# Minibinder substitutions against a nuclear transport factor 2 family protein

The target was a nuclear transport factor 2 family protein from *Fodinicola feengrottensis*.

Target sequence: MRGFEAFWSRPDATLVAPILTDDVVGHWAGTAEPVRGKVDYVGCIAALLEALPDVRLTVAESASSGDFSFVRWIMQATGRRGPFEISGIDRIHTVEGLVDENHVIVDTRPHSTTAPASPSPGRNNVELATPTHRWGAKLS

Starting minibinder: PKLIELVEELVKLEAKGEDVDEVIKKLEEFEIEDEDIEEIIEYLSKKYGVPKSILRIPQAYVDIDPNVLVKIVRVLAIYEKLKQQ

Co-folded model of the target and the binder:
């Protein structure tokens, strides 16, 4: 929890790989296929940070149940139509302290500041690139 | 010079951490459209083995212009480094 928030207050994709298993799977909102493997998983984070250099996530609530951690977050970033704010939940599973799976759920309904108007061909991967992870061993 | 050749020059400069401003000036002479961006993404994905879904992320957030190509190329460079681990 605190580490999730600390990471997302100053995101750096190079800090992600060490907390993942090699065979990690990310189930990102809005995508039909999960992202598999450490390289592709970190690549998606890196691409998000390149697209949205000012992105930040703060933790609204979190809870743990066994090896699962649930983090409800609020994302703030600046997109094509200006600043926006979206909330979502990461359901994070760990094995021996490393993230091996993350399911990301995004609440798009209340403030679709991403312009419901047009999915472009390179349509955002807002759903794909929703932040994730990991919480290093210490989710409170 | 063709658009693809300028993109490859961007790839080389970014890999070395060198200034890309001169290539950007040349790219500004092109009328770059969504179809051109998709063609470049397909080319880079095939040549460098980077998933298209990763290379498409910058396009979703940034207006079409030479800077989107720089962001795509930077994503490619990051992915290439990750593959070396």
């Amino acid at each position: 929890m605190r580490g999730f928030e600390a990471f997302w207050s100053r995101p750096d994709a190079t800090l992600v790989a060490p907390i993942l298993t090699d065979d990690v799977v990310g189930h990102w909102a809005g995508t039909a296929e999960p992202v598999r493997g450490k390289v592709d998983y970190v690549g998606c984070i890196a691409a998000l940070l390149e697209a949205l250099p000012d992105v930040r996530l703060t933790v609204a609530e979190s809870a743990s149940s066994g090896d699962f951690s649930f983090v409800r977050w609020i994302m703030q970033a600046t997109g094509r139509r200006g600043p926006f704010e979206i909330s979502g939940i990461d359901r994070i599973h760990t094995v021996e302290g490393l993230v091996d799976e993350n399911h990301v759920i995004v609440d798009t309904r209340p403030h679709s500041t991403t312009a419901p108007a047009s999915p472009s061909p390179g349509r955002n991967n807002v759903e794909l690139a929703t932040p994730t992870h990991r919480w290093g061993a210490k989710l409170s | 010079p063709k658009l693809i050749e300028l993109v490859e020059e961007l790839v080389k400069l970014e890999a070395k951490g060198e200034d890309v401003d001169e290539v950007i000036k040349k790219l500004e002479e092109f009328e770059i459209e969504d179809e051109d961006i998709e063609e470049i993404i397909e080319y880079l994905s095939k040549k460098y083995g980077v998933p298209k879904s990763i290379l498409r992320i910058p396009q979703a957030y940034v207006d079409i212009d030479p800077n989107v190509l720089v962001k795509i190329v930077r994503v490619l460079a990051i992915y290439e480094k990750l593959k070396q681990q």

Every structure and binding outcome here was predicted by computer, and none was measured.

## Helix 4 and the adjoining loop

Step 1 made K2R and S53Y in the starting binder, where neither Lys2 nor Ser53 had a steady target contact. Under these substitutions, predicted binding was better, and the variant became the template for subsequent steps. The pose shifted, and Tyr53 hydrogen-bonded to the target's Asp40 and packed against Cys44. Arg2 made no steady contact, so tyrosine's longer reach was the likelier, though unproven, cause.

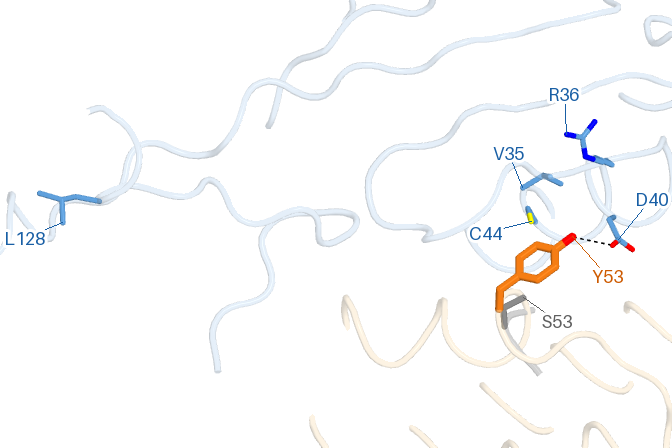
S53Y near the target's Asp40 and Cys44, with the old side chain gray, the new one orange and target residues blue. Dashes in these pictures mark polar contacts in a single prediction; the text goes by what most predictions agree on, which may be fewer bonds.

Step 2 tried I57R and V62I. Ile57 lay against the target's Cys44, Ala47 and Trp135, while Val62's backbone hydrogen-bonded to Arg80. In this variant, the modelled bond with the target was far weaker than in the template, which was kept. No reliable pose emerged, perhaps because arginine brought a charge into a nonpolar patch.

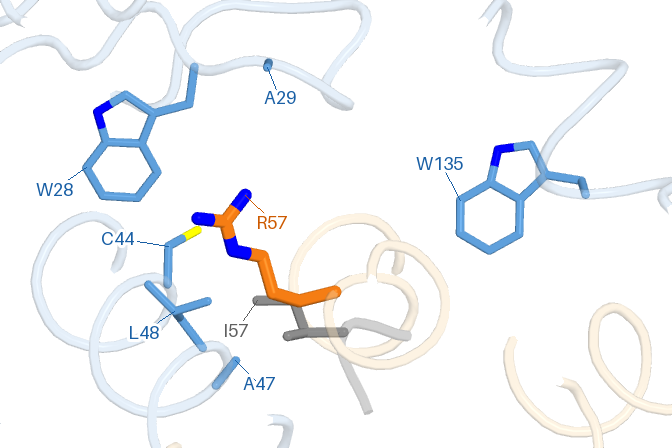
I57R near the target's Cys44, Ala47 and Trp135.

## Helix 5 and its neighbours

Step 3 paired Q59E with K71L. Gln59 grazed the target's Arg80, and Lys71 hydrogen-bonded to the backbone of Glu50. Introducing the pair sharply decreased predicted affinity, so it was dropped. The binder could not be placed with confidence. Leucine's side chain cannot donate a hydrogen bond, which may have mattered.

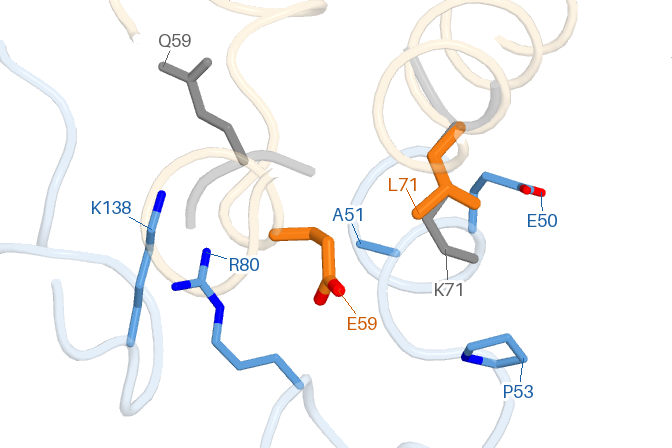
Q59E and K71L, overlaid on the template's pose, near the target's Glu50 and Arg80.

Step 4 made Y79R and L82I. Tyr79 packed against the target's Val39 and Asp40 and hydrogen-bonded to the latter; Leu82 rested on Val42. As a result of these substitutions, much predicted affinity was lost, and the template stood. The pose was uncertain. Although arginine could in principle pair with aspartate, it may have been a poor replacement for a flat ring.

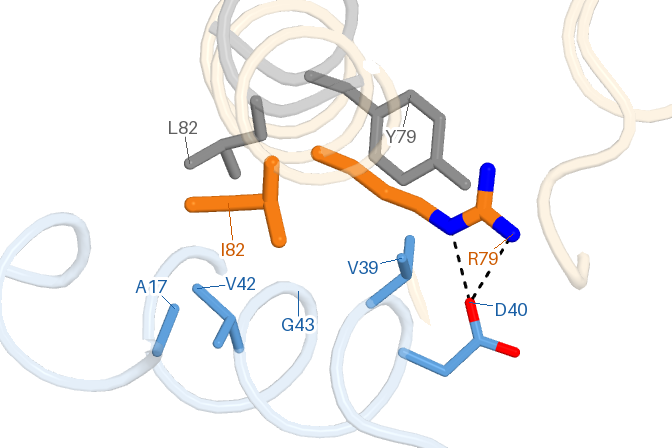
Y79R and L82I near the target's Val39, Asp40 and Val42.

Step 5 combined R74M, at a residue lying against the target's Glu50, with Y79A, at the tyrosine contacting Val39 and Asp40. Under this pair, computed binding was far worse, with no dependable pose, and neither change was kept. Removing a positive charge beside Glu50 or removing the ring and its hydroxyl could each have been responsible.

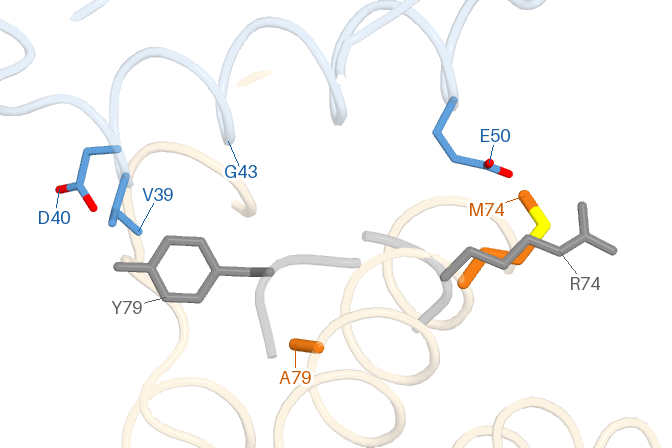
R74M and Y79A, overlaid on the template's pose, near the target's Val39, Asp40 and Glu50.

Step 6 tried A60I and L82M. Ala60 had no steady contact, and Leu82 touched the target's Val42. The variant's predicted bond was much weaker than the template's, and it was discarded. It had no trustworthy pose, and the earlier contacts offered little explanation for so large an effect.

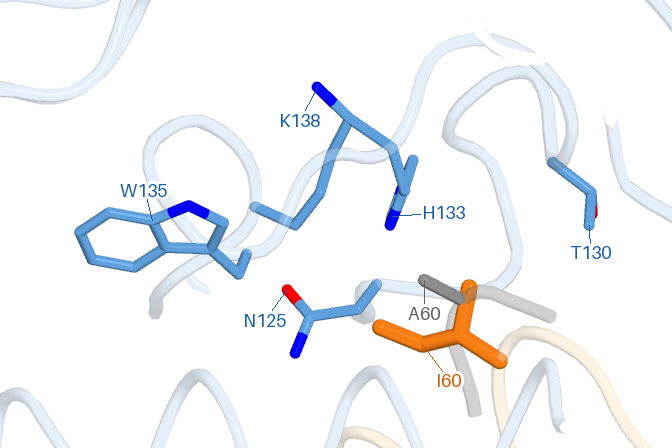
A60I near the target's Thr130, His133 and Trp135.

## The end of helix 4

Step 7 made Y61F and D63P. Tyr61 sat against the target's Leu48, Ala51 and Leu52, with a backbone-to-backbone hydrogen bond to Arg80, a residue Asp63 only brushed. Introducing these substitutions increased predicted affinity, giving a new template.

In a shifted pose, Phe61 kept those contacts and added the target's Phe84. Pro63 packed against Arg80 and Val62 against Ala51, although Ile54 lost touch with Gly43. Shedding a hydroxyl probably suited this hydrophobic cluster, and proline may have stiffened the loop, but their contributions were not separated.

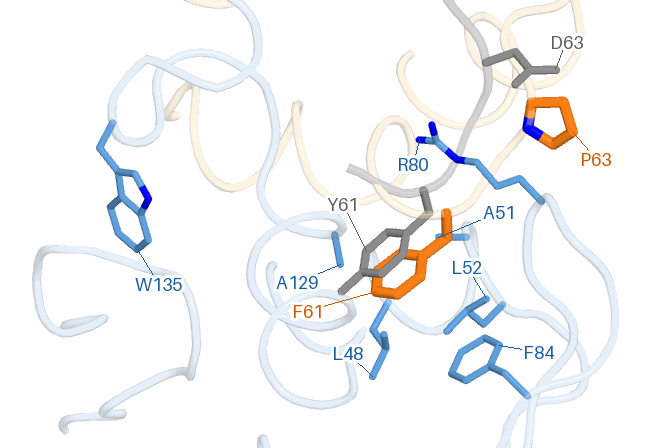
Y61F and D63P near the target's Leu48, Leu52, Arg80 and Phe84.

## Contacts along the target's helix

Step 8 paired I78V with Y79H. Ile78 touched the target's Ala46, while Tyr79 still engaged Val39 and Asp40. As a result, predicted affinity fell steeply, and the template was retained.

Val78 still reached Ala46, and His79 kept the Val39 contact and the Asp40 hydrogen bond, though not the packing against Asp40. The pose moved, costing the binder's Tyr53 its hydrogen bond to Asp40, Phe61 its backbone bond to Arg80 and Val62 its contact with Ala51. Smaller side chains may have reseated the binder, disturbing distant contacts.

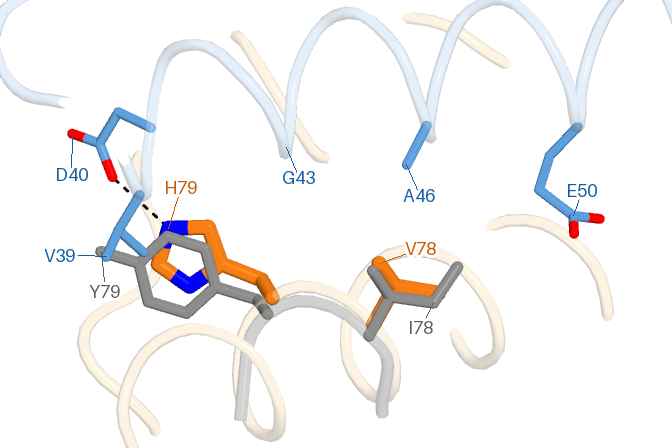
I78V and Y79H near the target's Val39, Asp40 and Ala46.

Step 9 tried I54V and R74I. Ile54 packed against the target's Asp40 and Cys44, and Arg74 against Glu50. Under these substitutions, modelled binding was far worse, and both were dropped. No convincing pose was found. As in step 5, position 74 had lost its charge, though valine's shorter reach could also have contributed.

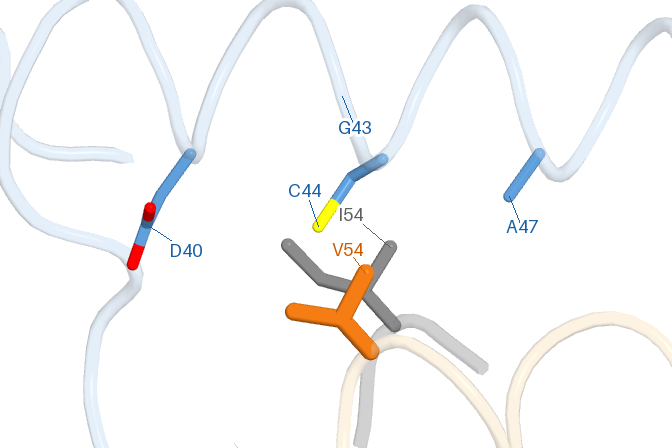
I54V, overlaid on the template's pose, near the target's Asp40 and Cys44.

Step 10 made D34W, at a helix 3 residue without steady target contacts, and L82Q, at the leucine touching the target's Val42. The expected bond was far weaker than in the template, which remained in place. The pose was unresolved. Every replacement of Leu82 had now fared badly, suggesting that its shape mattered, but each came with a second substitution.

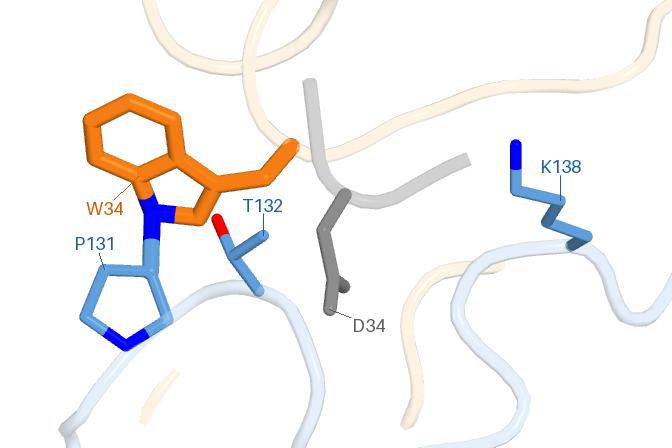
D34W near the target's Pro131, Thr132 and Lys138.

Step 11 combined P58G and K71I. Pro58 lightly touched the target's Ala47 and Ala51, while Lys71 lay against Glu50 and hydrogen-bonded to its backbone. Introducing the pair greatly decreased predicted affinity and left no reliable pose, so it was discarded. Losing lysine's amino group may again have hurt, and glycine may have loosened helix 4.

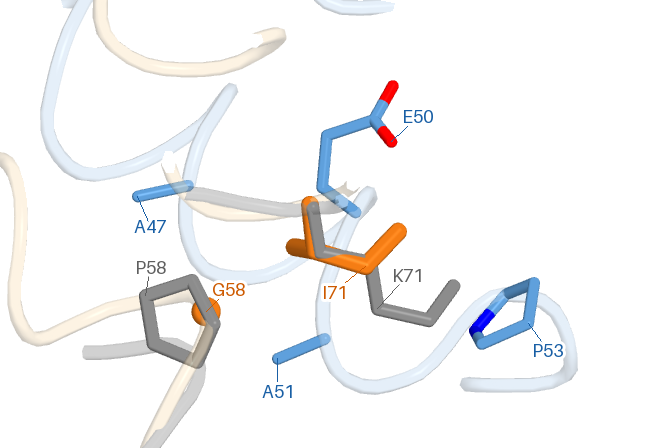
P58G and K71I, overlaid on the template's pose, near the target's Ala47, Glu50 and Ala51.

Step 12 tried I54L and P63V. Ile54 contacted the target's Asp40 and Cys44, and Pro63 rested on Arg80. As a result, a great deal of computed affinity was lost, and the template stood. Leu54 touched Gly43 and Cys44 but not Asp40, Val63 only skimmed Arg80, and the binder's Ile57 came away from Cys44. Even an isomer of isoleucine apparently packed differently, though the loop change could share the blame.

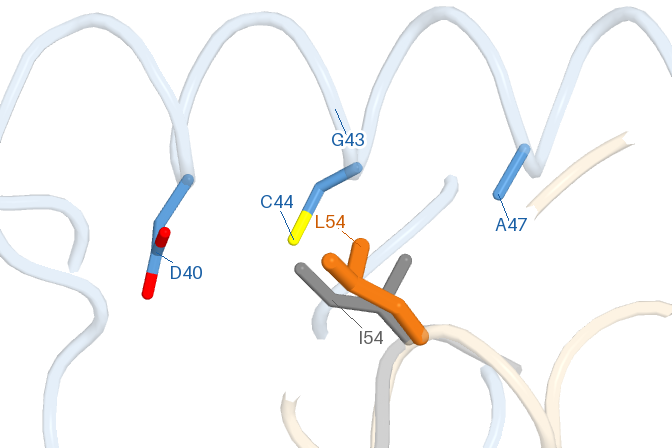
I54L near the target's Asp40, Gly43 and Cys44.

Step 13 made P58I and A60R. Pro58 grazed the target's Ala47 and Ala51, and Ala60 grazed Arg80 and Thr130. Under this pair, predicted binding was better, and the variant became the template.

Ile58 packed against the target's Ala47, Glu50 and Ala51, and Arg60 against Arg123. The binder's Asp34 gained a salt bridge to Arg80, Ile54 regained Gly43, and Ile57 reached Leu48. Isoleucine plausibly filled space over the small alanines that proline and glycine could not, while arginine had more reach than alanine or isoleucine at position 60. Neither was tested alone.

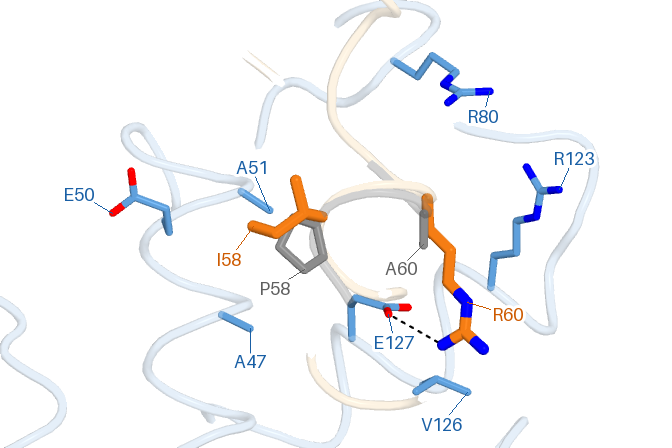
P58I and A60R near the target's Ala47, Glu50, Ala51 and Arg123.

## The loop and the periphery

Step 14 paired P63M with V75P. Pro63 lay against the target's Arg80, and Val75 against Ala47 and Glu50. This variant's modelled bond was far weaker than the template's, and it was set aside. Its pose was uncertain. Proline lacks the backbone NH that a helix needs and probably distorted helix 5, while methionine may have slackened the loop.

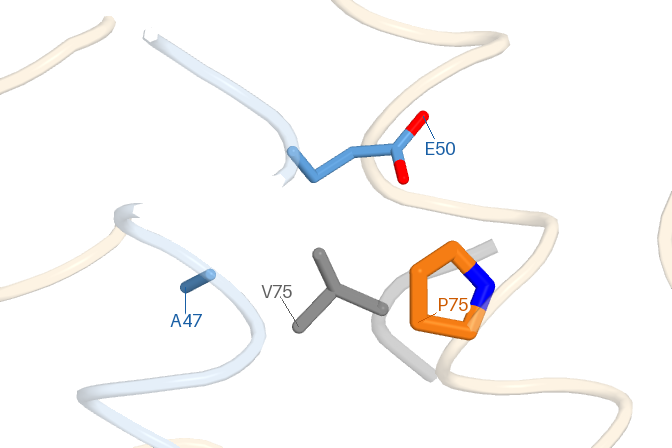
V75P, overlaid on the template's pose, near the target's Ala47 and Glu50.

Step 15 tried I37V and I64P. Ile37 had no steady contact, and Ile64 packed against the target's Arg80. Introducing them left predicted affinity about unchanged, so the template was kept. Val37 stayed clear of the target, Pro64 only brushed Arg80, and Pro63 lost its packing there. That side-chain packing therefore seemed less important than the loop's backbone hydrogen bonds.

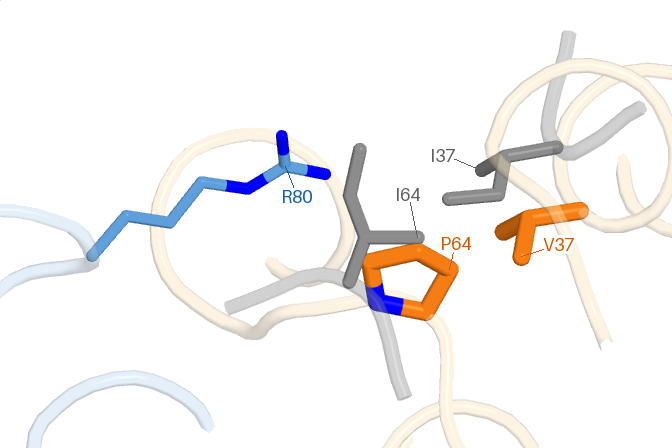
I37V and I64P, with the target's Arg80.

Step 16 made L10A in helix 1 and D19S in a loop, neither residue steadily touching the target. As a result, predicted affinity was lost, and the pair was dropped. The new residues made no steady contacts either, but the binder's Ile57 lost its hold on the target's Leu48. The contacts did not explain why; an indirect effect through the binder's fold was possible.

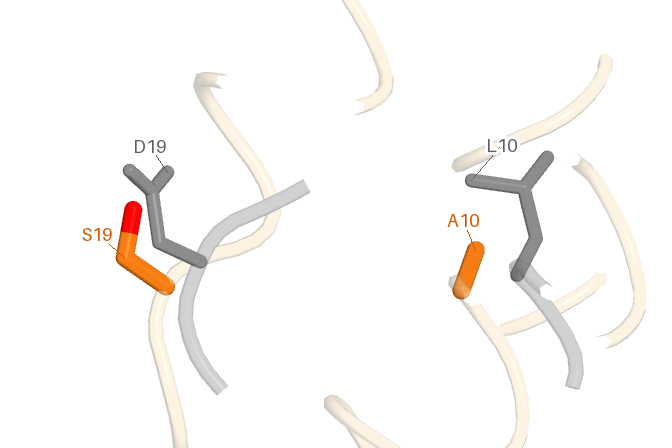
L10A and D19S, with no target residue close enough to draw.

## The whole interface

The best design came from step 13 and carried K2R, S53Y, P58I, A60R, Y61F and D63P. Its interface was confidently modelled, and its predicted binding was far better than that of the starting design.

Final minibinder: PRLIELVEELVKLEAKGEDVDEVIKKLEEFEIEDEDIEEIIEYLSKKYGVPKYILRIIQRFVPIDPNVLVKIVRVLAIYEKLKQQ

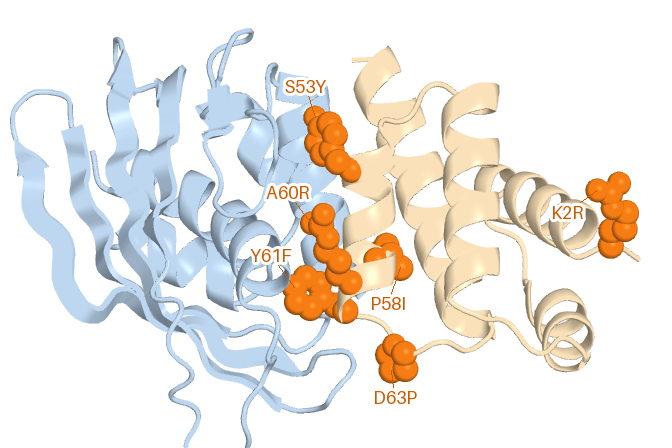
The final complex, with the target pale blue, the binder pale orange and side chains that differ from the start as orange spheres.

Because substitutions came in pairs, each positional preference was an inference. The predictions favored a nonpolar core on the binder's helix 4: Ile54, Ile57 and Ile58 over the target's helix around Cys44, Ala47 and Ala51, and Phe61 against Leu48, Leu52 and Phe84. Around the target's Asp40, they favored tyrosines at binder positions 53 and 79, combining packing with hydrogen bonding.

On helix 5, they favored positively charged Lys71 and Arg74, both salt-bridged to the target's Glu50 in the final model, with nonpolar Val75, Ile78 and Leu82 alongside. The target's Arg80 was held by backbone hydrogen bonds from binder residues 59, 61 and 62 and a salt bridge from Asp34, with Pro63 beside it, while the long Arg60 reached the target's Arg123.

The changes to avoid, on these predictions, were a charge at binder position 57, nonpolar residues at 71 or 74, proline within helix 5, and replacement of Ile54, Tyr79 or Leu82, even by similar side chains.